Side-chain replacements in a minibinder against a Sphingobacterium HTH luxR-type protein

The target is an HTH luxR-type domain-containing protein from Sphingobacterium.

Target sequence: MRAKKETDEELLQLVRDQDSRVAYEELYKRFYAVLLRLAYQKIADFAAAEDIVQDILLQVWKRRTRIVLKERLASYLAKAVKYKVLDIIAKNKNKDLYLSAVGDELTGIISNTDYAARESLFKEYIDEELSKLPPRMRETFLLSREEGLTHEEIASQLGISIHTVSTHITKAISILKKKLLINSFLVIIS

Starting minibinder sequence: MDFLYKIMFYLLGLDSPEKKEEFKEEFKRITEKFKEILRDGNVSPEEIREFLKDLLDLLDEFEKQ

In silico complex, binder last:
């Protein structure tokens, strides 16, 4: 039976005082998707974002008797994500992405209204990924999708084989499909 | 949602109104199932992975068209 309608802090108190796994599982489920979205927006690496969130939530359980909240639990967890991302950036993995996102977001982050993937943000990600494709692959893909040319027409226009056209389009779709999947998830959970 | 569909049809190269409608029906089924899970505010990592797998399988199905 899931514990519904308790505040986050009431659930944490049950975890702390009673070792309640039911309350812990409820907190885990409440925060997993929101923290994952927050971490992904800051580091843009889905596997790393999952690792960050899993570690943070595991530490809630492990340190349950030592956590002293000076703020709402949501704010505490959002800060934990921020510090984990900063730790990774200090190792020079994704510093440029983080610097653009250093804004203002202590207590409002958990409401997730600012991180809803809106149509413009989604389109921006797709356009950016198109710009990262090798030039011939991008050109081939755009001729197929924007101009509606058959593979034969594209091959003739670009002076390459039909097999190369087919390969470029398949690879372009594969690359873009990952970003579409993740952004669709972010839109739906918002 | 209409914009999301337009991008998906664009990426997959779906031109047929029949295939677009088939895609929309499956996409709605997958997303409504997941939205029911989200309505409680309690979603597990396994449920998220299942949802993402269902979406990937759908995209793969229509890519081969």
């Amino acid at each position: 039976m899931r514990a519904k309608k308790e505040t986050d802090e009431e659930l944490l108190q049950l975890v702390r005082d009673q070792d309640s796994r039911v309350a812990y599982e409820e907190l885990y489920k409440r925060f997993y998707a929101v923290l994952l979205r927050l971490a992904y927006q800051k580091i843009a690496d889905f596997a790393a974002a999952e690792d960050i969130v899993q570690d943070i939530l595991l530490q809630v359980w492990k340190r349950r008797t030592r956590i002293v909240l000076k703020e709402r639990l949501a704010s505490y967890l959002a800060k934990a994500v921020k510090y984990k991302v900063l730790d990774i950036i200090a190792k020079n993995k994704n510093k440029d992405l983080y610097l653009s996102a250093v804004g203002d977001e202590l207590t409002g982050i958990i409401s997730n209204t600012d991180y809803a993937a809106r149509e413009s943000l989604f389109k921006e990600y797709i356009d950016e990924e198109l710009s990262k494709l090798p030039p011939r692959m991008r050109e081939t893909f755009l001729l197929s999708r924007e101009e509606g040319l058959t593979h034969e027409e594209i091959a003739s226009q670009l002076g390459i084989s039909i097999h190369t056209v087919s390969t470029h389009i398949t690879k372009a779709i594969s690359i873009l499909k990952k970003k579409l999947l993740i952004n669709s998830f972010l839109v739906i959970i918002s | 949602m209409d914009f999301l569909y337009k991008i998906m049809f664009y990426l997959l190269g779906l031109d047929s109104p029949e295939k677009k409608e088939e895609f929309k029906e499956e996409f709605k089924r997958i997303t409504e199932k997941f939205k029911e899970i989200l309505r409680d505010g309690n979603v597990s990592p396994e449920e998220i992975r299942e949802f993402l797998k269902d979406l990937l399988d759908l995209l793969d199905e229509f890519e081969k068209q």

All structures and binding outcomes are computed predictions, and none has been tested by experiment.

The first design changes binder leucine 11 to isoleucine and aspartate 40 to glycine. Following these replacements, predicted binding is enhanced. The starting binder cannot be placed reliably on the target, whereas Ile11 now rests against target Leu176 and Leu180 and forms a backbone hydrogen bond to Arg145. Gly40 makes no lasting contact. Isoleucine may fit this hydrophobic patch better, although the two effects cannot be separated. This design becomes the parent, the best design so far, on which further replacements are made.

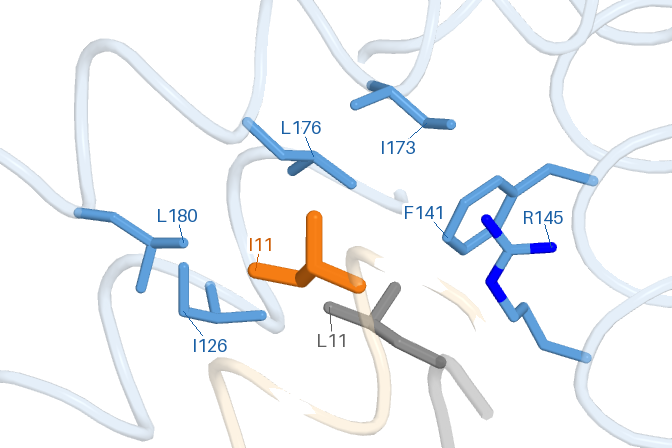
Leucine 11 to isoleucine near target Arg145, Leu176 and Leu180, with the old side chain gray, the new one orange and target residues blue. In every panel, a dashed line is a polar contact in that particular model; the text follows the consensus of the predictions, so the two can differ.

Changing phenylalanine 34 to histidine and leucine 38 to valine has no appreciable effect on predicted binding. His34 gives up the contact with target Phe185, and position 38 moves from target Ile110 and Ile189 to Ile188. Binder Leu52 picks up target Leu181 and Phe185, which may compensate. The parent is retained.

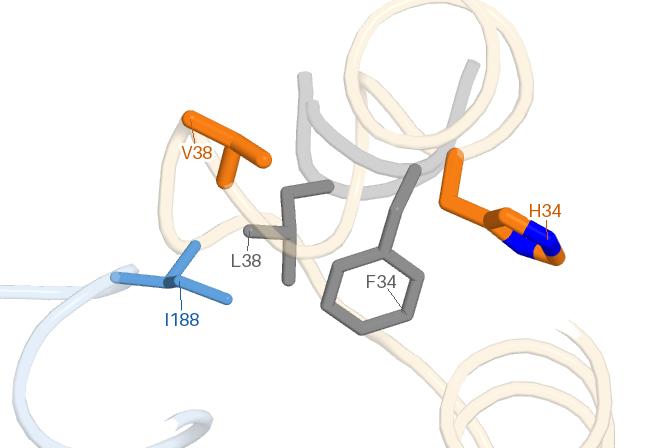
Leucine 38 to valine and phenylalanine 34 to histidine near target Ile188, with the old binder overlaid on the new pose.

The next design combines tyrosine 10 to arginine, phenylalanine 27 to leucine, valine 43 to asparagine and leucine 59 to arginine. Its predicted binding falls far behind the parent's, and no reliable complex emerges. In the parent, Tyr10 lies against target Phe141, Arg145 and Glu146, and Leu59 against target Lys177 and Leu180, while the other two residues only graze the surface. Placing arginines beside Arg145 and Lys177 may cause repulsion, but neither is tested alone.

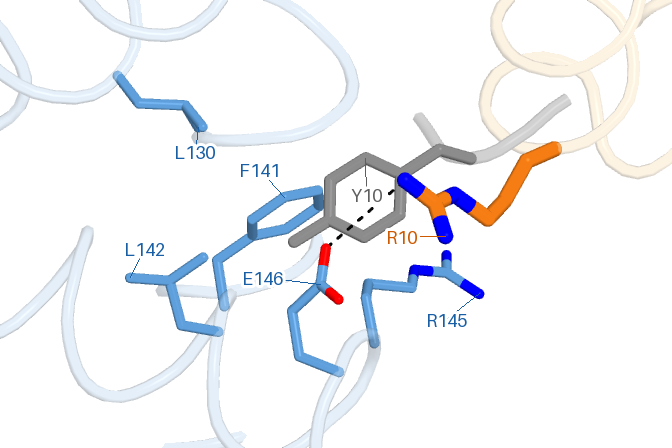
Tyrosine 10 to arginine beside target Phe141, Arg145 and Glu146.

Replacement of isoleucine 7 to tyrosine and leucine 52 to glutamine appears neutral for modelled binding. Tyr7 keeps target Phe122 and Ile126 and adds Lys123, while the polar Gln52 leaves target Val102 and Leu106 and the binder shifts. New contacts along its first helix may offset losses along its third. Neither replacement is kept.

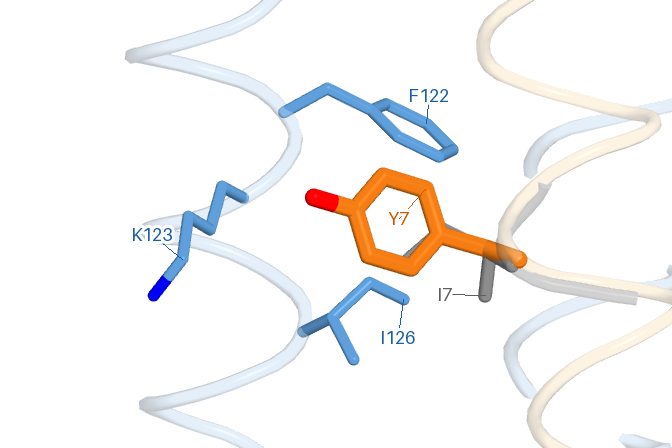
Isoleucine 7 to tyrosine near target Phe122, Lys123 and Ile126, with the old binder overlaid on the new pose.

Following the replacements leucine 4 to lysine and leucine 59 to phenylalanine, predicted binding is greatly enhanced. Phe59 preserves the contacts with target Lys177 and Leu180 and also reaches Leu181. Lys4 stays against target Phe122 but releases Ser184 and Val187. Elsewhere, binder Ile7, Ile11 and Leu12 gain target Lys123, Ile126 and Lys177, respectively. The larger ring plausibly covers the leucine-rich surface more fully, though Lys4 may share the credit. This design becomes the parent.

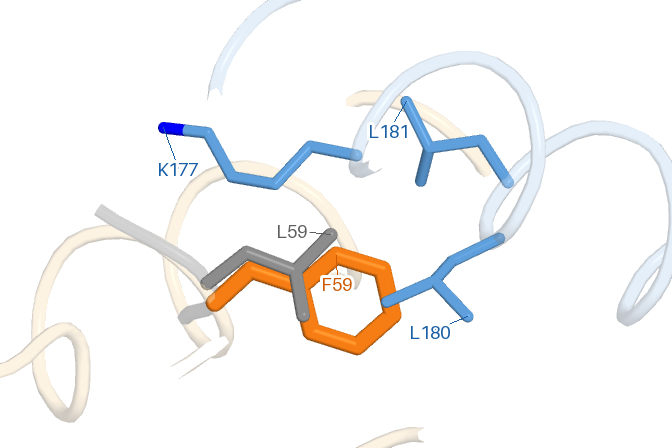
Leucine 59 to phenylalanine beside target Lys177, Leu180 and Leu181.

Changing lysine 35 to arginine and glutamine 65 to asparagine weakens predicted binding. Arg35 meets target Ile188 just as lysine does, and the previously unengaged position 65 only brushes target His151. These local changes explain little. Farther away, binder Arg49 loses its salt bridge and hydrogen bond to target Asp96, which may matter more.

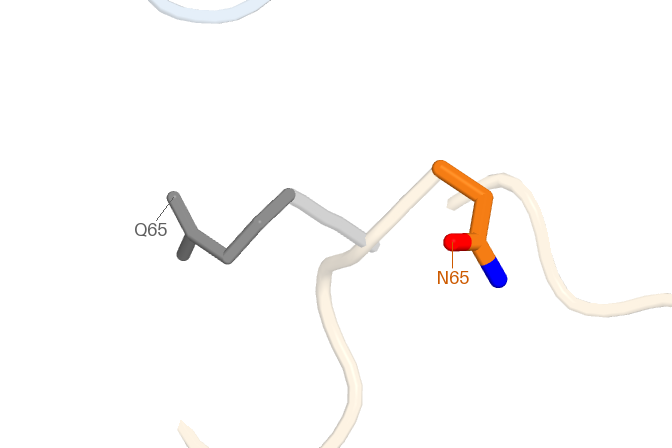
Glutamine 65 to asparagine, with the old binder overlaid on the new pose and no target residue near enough to draw.

Another design carries tyrosine 10 to lysine, lysine 19 to arginine, leucine 38 to valine and glutamine 65 to asparagine. Its predicted binding surpasses that of the parent. Lys10 gives up target Phe141, keeps the backbone hydrogen bond to Arg145 and forms a salt bridge with Glu146. The terminal Asn65 now hydrogen bonds to target Arg145, His151, Ser166 and Thr170 and lies against Ile169. Arg19 stays off the interface, and Val38 loosens from target Ile188 and Ile189. The charge pair and anchored terminus are likely contributors, although the preceding design shows that Asn65 does not always engage. All four replacements pass into the new parent.

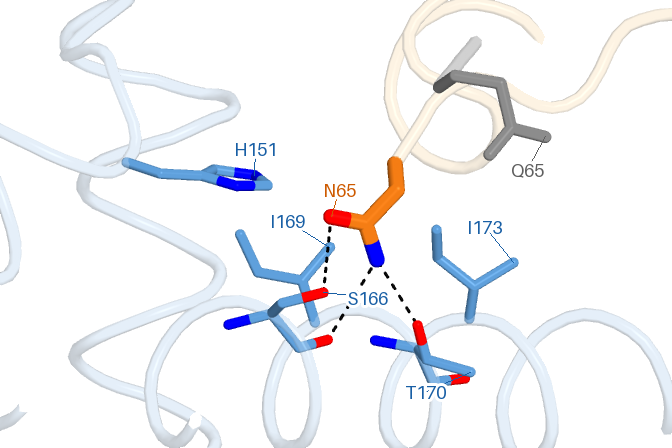
Glutamine 65 to asparagine among target His151, Ser166, Ile169 and Thr170.

Taken together, isoleucine 11 to threonine, leucine 56 to alanine, phenylalanine 59 to tyrosine and glutamate 63 to tryptophan amount to a large loss for predicted binding. No dependable binding mode remains. In the parent, Ile11, Leu56 and Phe59 cover hydrophobic target residues including Leu99, Leu176, Leu180 and Leu181, and Glu63 pairs with target Lys177. Smaller or more polar side chains probably erode that core, while tryptophan removes a complementary charge.

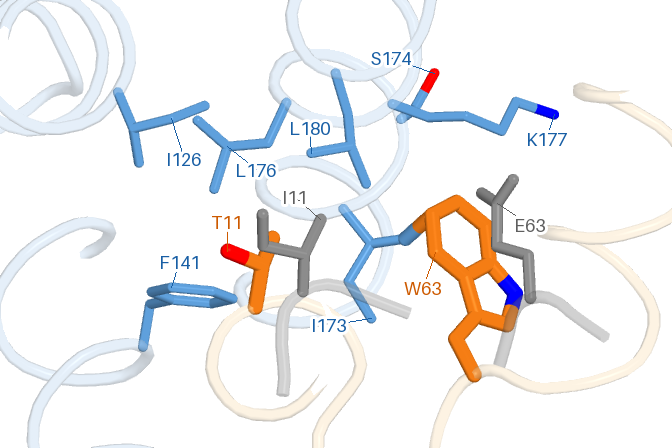
Isoleucine 11 to threonine and glutamate 63 to tryptophan near target Ile173, Leu176, Lys177 and Leu180.

Following the replacements glutamate 21 to alanine and isoleucine 48 to alanine, predicted binding is sharply reduced. Position 21 has no stable target contact in either form. Position 48 trades target Phe185 for Gly103, and binder Arg49 separates from target Asp96. Alanine is probably too short to reach the aromatic ring, though an indirect effect of Ala21 cannot be excluded.

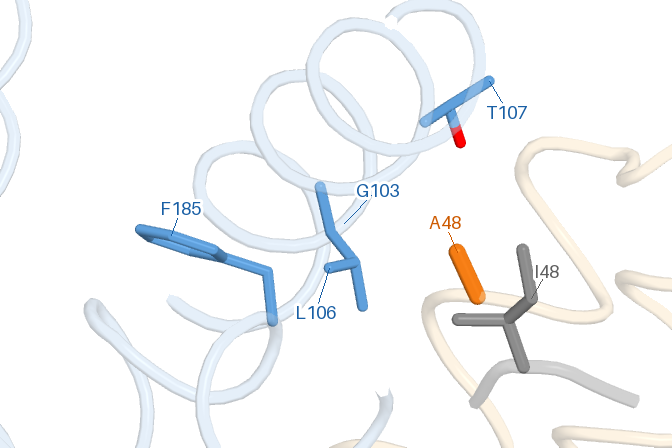
Isoleucine 48 to alanine near target Gly103 and Phe185.

Changing arginine 49 to glutamate and leucine 55 to methionine greatly weakens predicted binding. Glu49 loses the salt bridge and hydrogen bond to target Asp96 and settles on Leu99 and Ser100. Met55 retains target Leu181, but binder Ile11 loses target Ile126 and Leu180. Charge reversal beside an aspartate is a plausible cause.

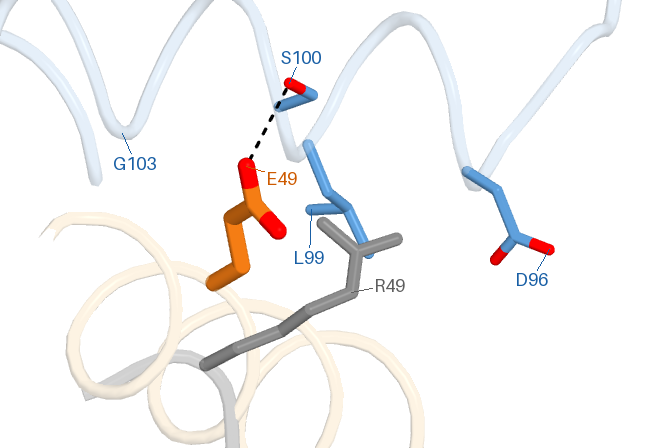
Arginine 49 to glutamate near target Asp96, Leu99, Ser100 and Gly103.

A related design pairs lysine 6 to arginine with arginine 49 to glutamate. Its predicted binding trails the parent's. Position 6 remains unengaged, and Glu49 again leaves target Asp96 for Leu99 and Ser100. The recurring loss with a different companion replacement suggests that position 49 needs its positive charge.

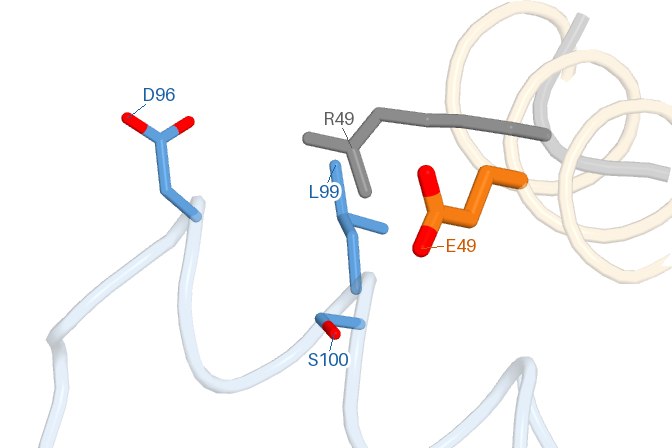
Arginine 49 to glutamate beside target Asp96, Leu99 and Ser100.

The combination of methionine 8 to tyrosine, phenylalanine 27 to methionine, isoleucine 48 to valine and asparagine 65 to aspartate represents a loss for modelled binding. Tyr8 adds target Phe122 and a hydrogen bond to Ser184, Met27 makes no lasting contact, and Val48 keeps target Phe185 while adding Gly103 and Thr107. Asp65, however, loses the entire terminal network. Aspartate lacks the side-chain hydrogen bond donor of asparagine, a deficit that may outweigh the added packing.

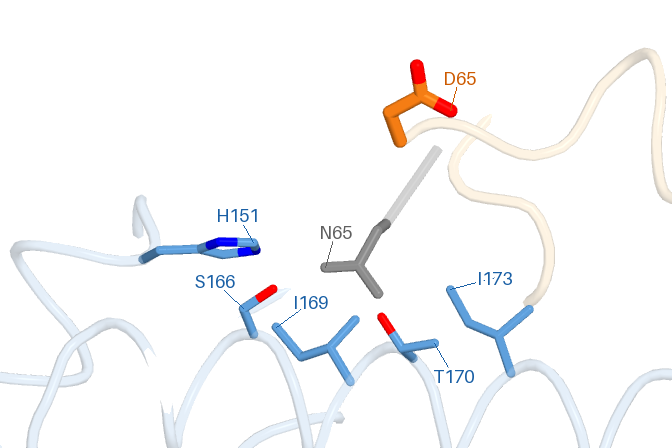
Asparagine 65 to aspartate near target His151, Ser166, Ile169 and Thr170.

Following the replacements phenylalanine 27 to tyrosine and lysine 35 to arginine, predicted binding is essentially unaltered. Tyr27 turns a glancing contact with target Ser184 into a hydrogen bond, and Arg35 stays on target Ile188. The new bond may merely replace one to water. The parent stands.

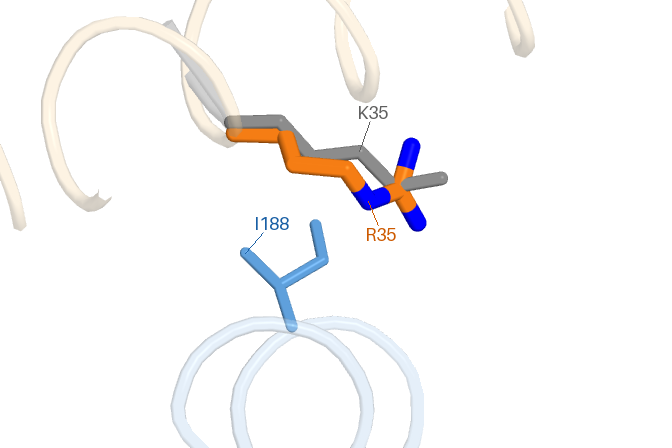
Lysine 35 to arginine beside target Ile188.

Changing phenylalanine 59 to valine and glutamate 63 to aspartate severely weakens predicted binding, and the binder can no longer be positioned with confidence. Both replacements shorten the side chain. Valine probably cannot span target Lys177, Leu180 and Leu181, and aspartate may fall short of target Ile173 and Lys177, so reach seems to matter alongside hydrophobicity and charge.

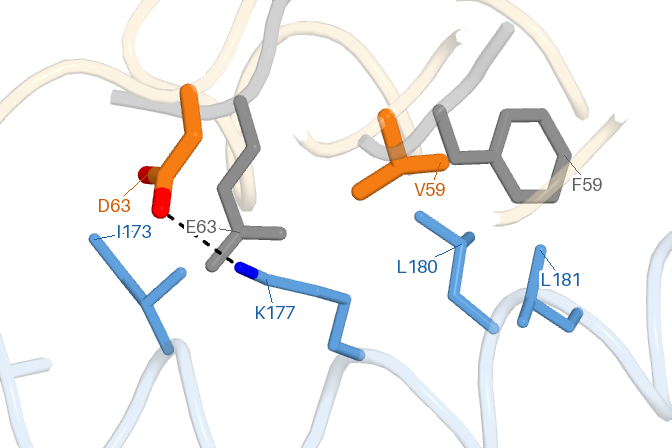
Phenylalanine 59 to valine and glutamate 63 to aspartate near target Ile173, Lys177, Leu180 and Leu181.

With arginine 39 to glutamate and lysine 64 to threonine, predicted binding resembles that of the parent, which is retained. Position 39 stays clear of the target. Position 64 bonds to target Arg145 through its backbone, which threonine supplies as well as lysine, probably explaining the tolerance.

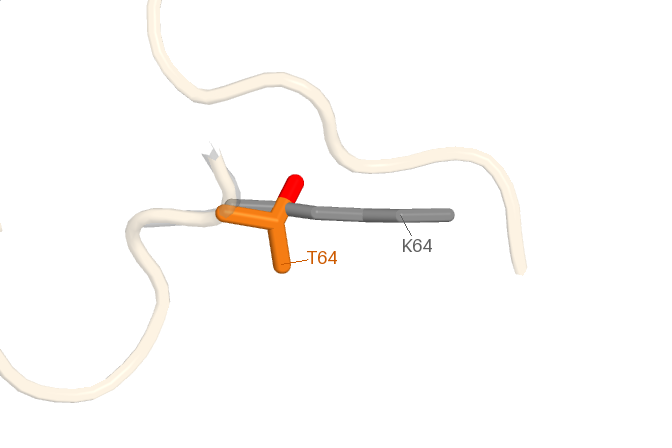
Lysine 64 to threonine, with no target residue near enough to draw.

Together, phenylalanine 3 to glutamine, lysine 35 to methionine, leucine 55 to tryptophan and aspartate 60 to tryptophan are a major loss for predicted binding. Gln3 and Met35 keep target Lys123 and Ile188, respectively. Trp55 spreads beyond target Leu181 to Leu180, Ser184 and Val187, while Trp60 exchanges salt bridges with target Lys95 and Lys177 for packing against Lys42, Lys82 and Leu86. The binder shifts, perhaps pushed by the bulky rings, and its Met8 and Ile48 lose target Leu180 and Phe185.

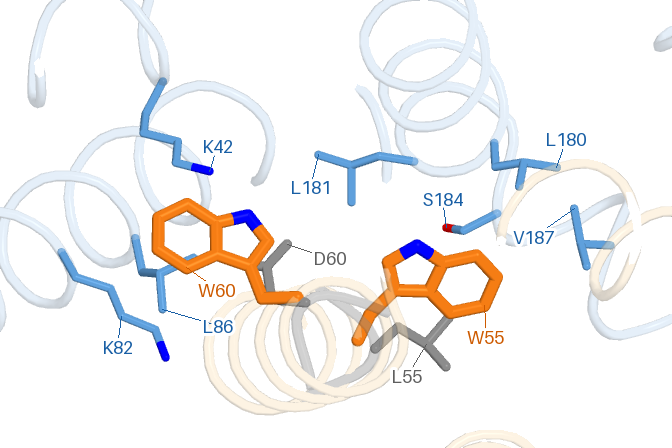
Leucine 55 and aspartate 60 to tryptophan near target Lys42, Lys82, Leu86 and Leu181, with the old binder overlaid on the new pose.

Following the replacements phenylalanine 3 to lysine, lysine 4 to asparagine, lysine 10 to glutamate and lysine 53 to arginine, predicted binding is strongly reduced. Lys3 loses target Lys123, while Asn4 keeps target Phe122. Glu10 puts a like charge beside target Glu146, probably turning attraction into repulsion. Arg53 gains a salt bridge to target Asp96, but binder Arg49 loses its own. Any of these changes may contribute.

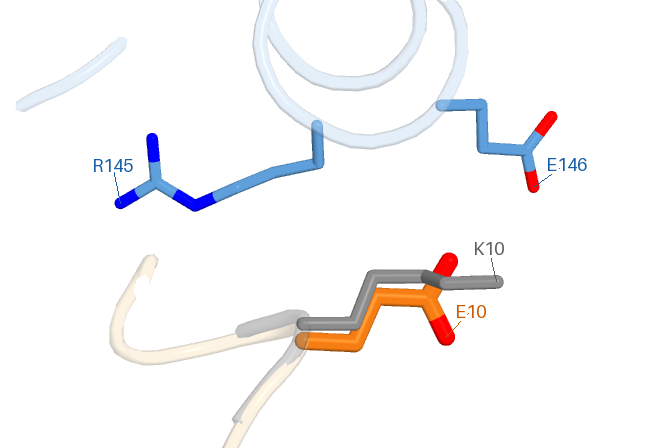
Lysine 10 to glutamate beside target Arg145 and Glu146.

The best design overall is the seventh, which is predicted to bind far better than the starting binder. It carries the new residues Lys4, Lys10, Ile11, Arg19, Val38, Gly40, Phe59 and Asn65, and its interface is modelled with confidence.

Final sequence: MDFKYKIMFKILGLDSPERKEEFKEEFKRITEKFKEIVRGGNVSPEEIREFLKDLLDLFDEFEKN

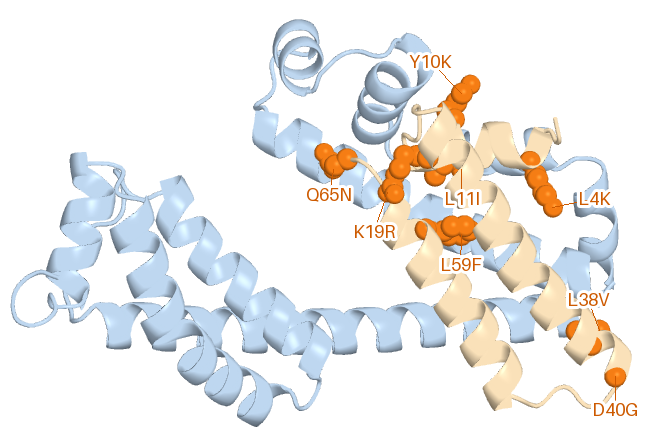
The final complex, with the target pale blue, the binder pale orange and side chains that differ from the start as orange spheres.

For this target, the predictions favor a hydrophobic core of well-fitted side chains. Binder Ile7 and Ile11 cover target Phe122, Ile126, Leu176 and Leu180, while binder Leu52, Leu55, Leu56 and the aromatic Phe59 surround target Leu181. Binder Phe34, Ile48 and Phe51 meet target Phe185, though Phe34 appears dispensable.

Around this core, the predictions favor complementary charges: positive residues at binder positions 10 and 49, facing target Glu146 and Asp96, and acidic residues at 57, 60 and 63, facing target Lys95 and Lys177. A neutral amide at position 65 can hydrogen bond to target His151, Ser166 and Thr170 when the rest of the binder allows. The changes to avoid are charge reversal at 10 or 49, shorter side chains at 48, 56, 59 or 63, tryptophans at 55 and 60, and aspartate at 65. Because every design combines replacements, these preferences for individual positions remain inferences.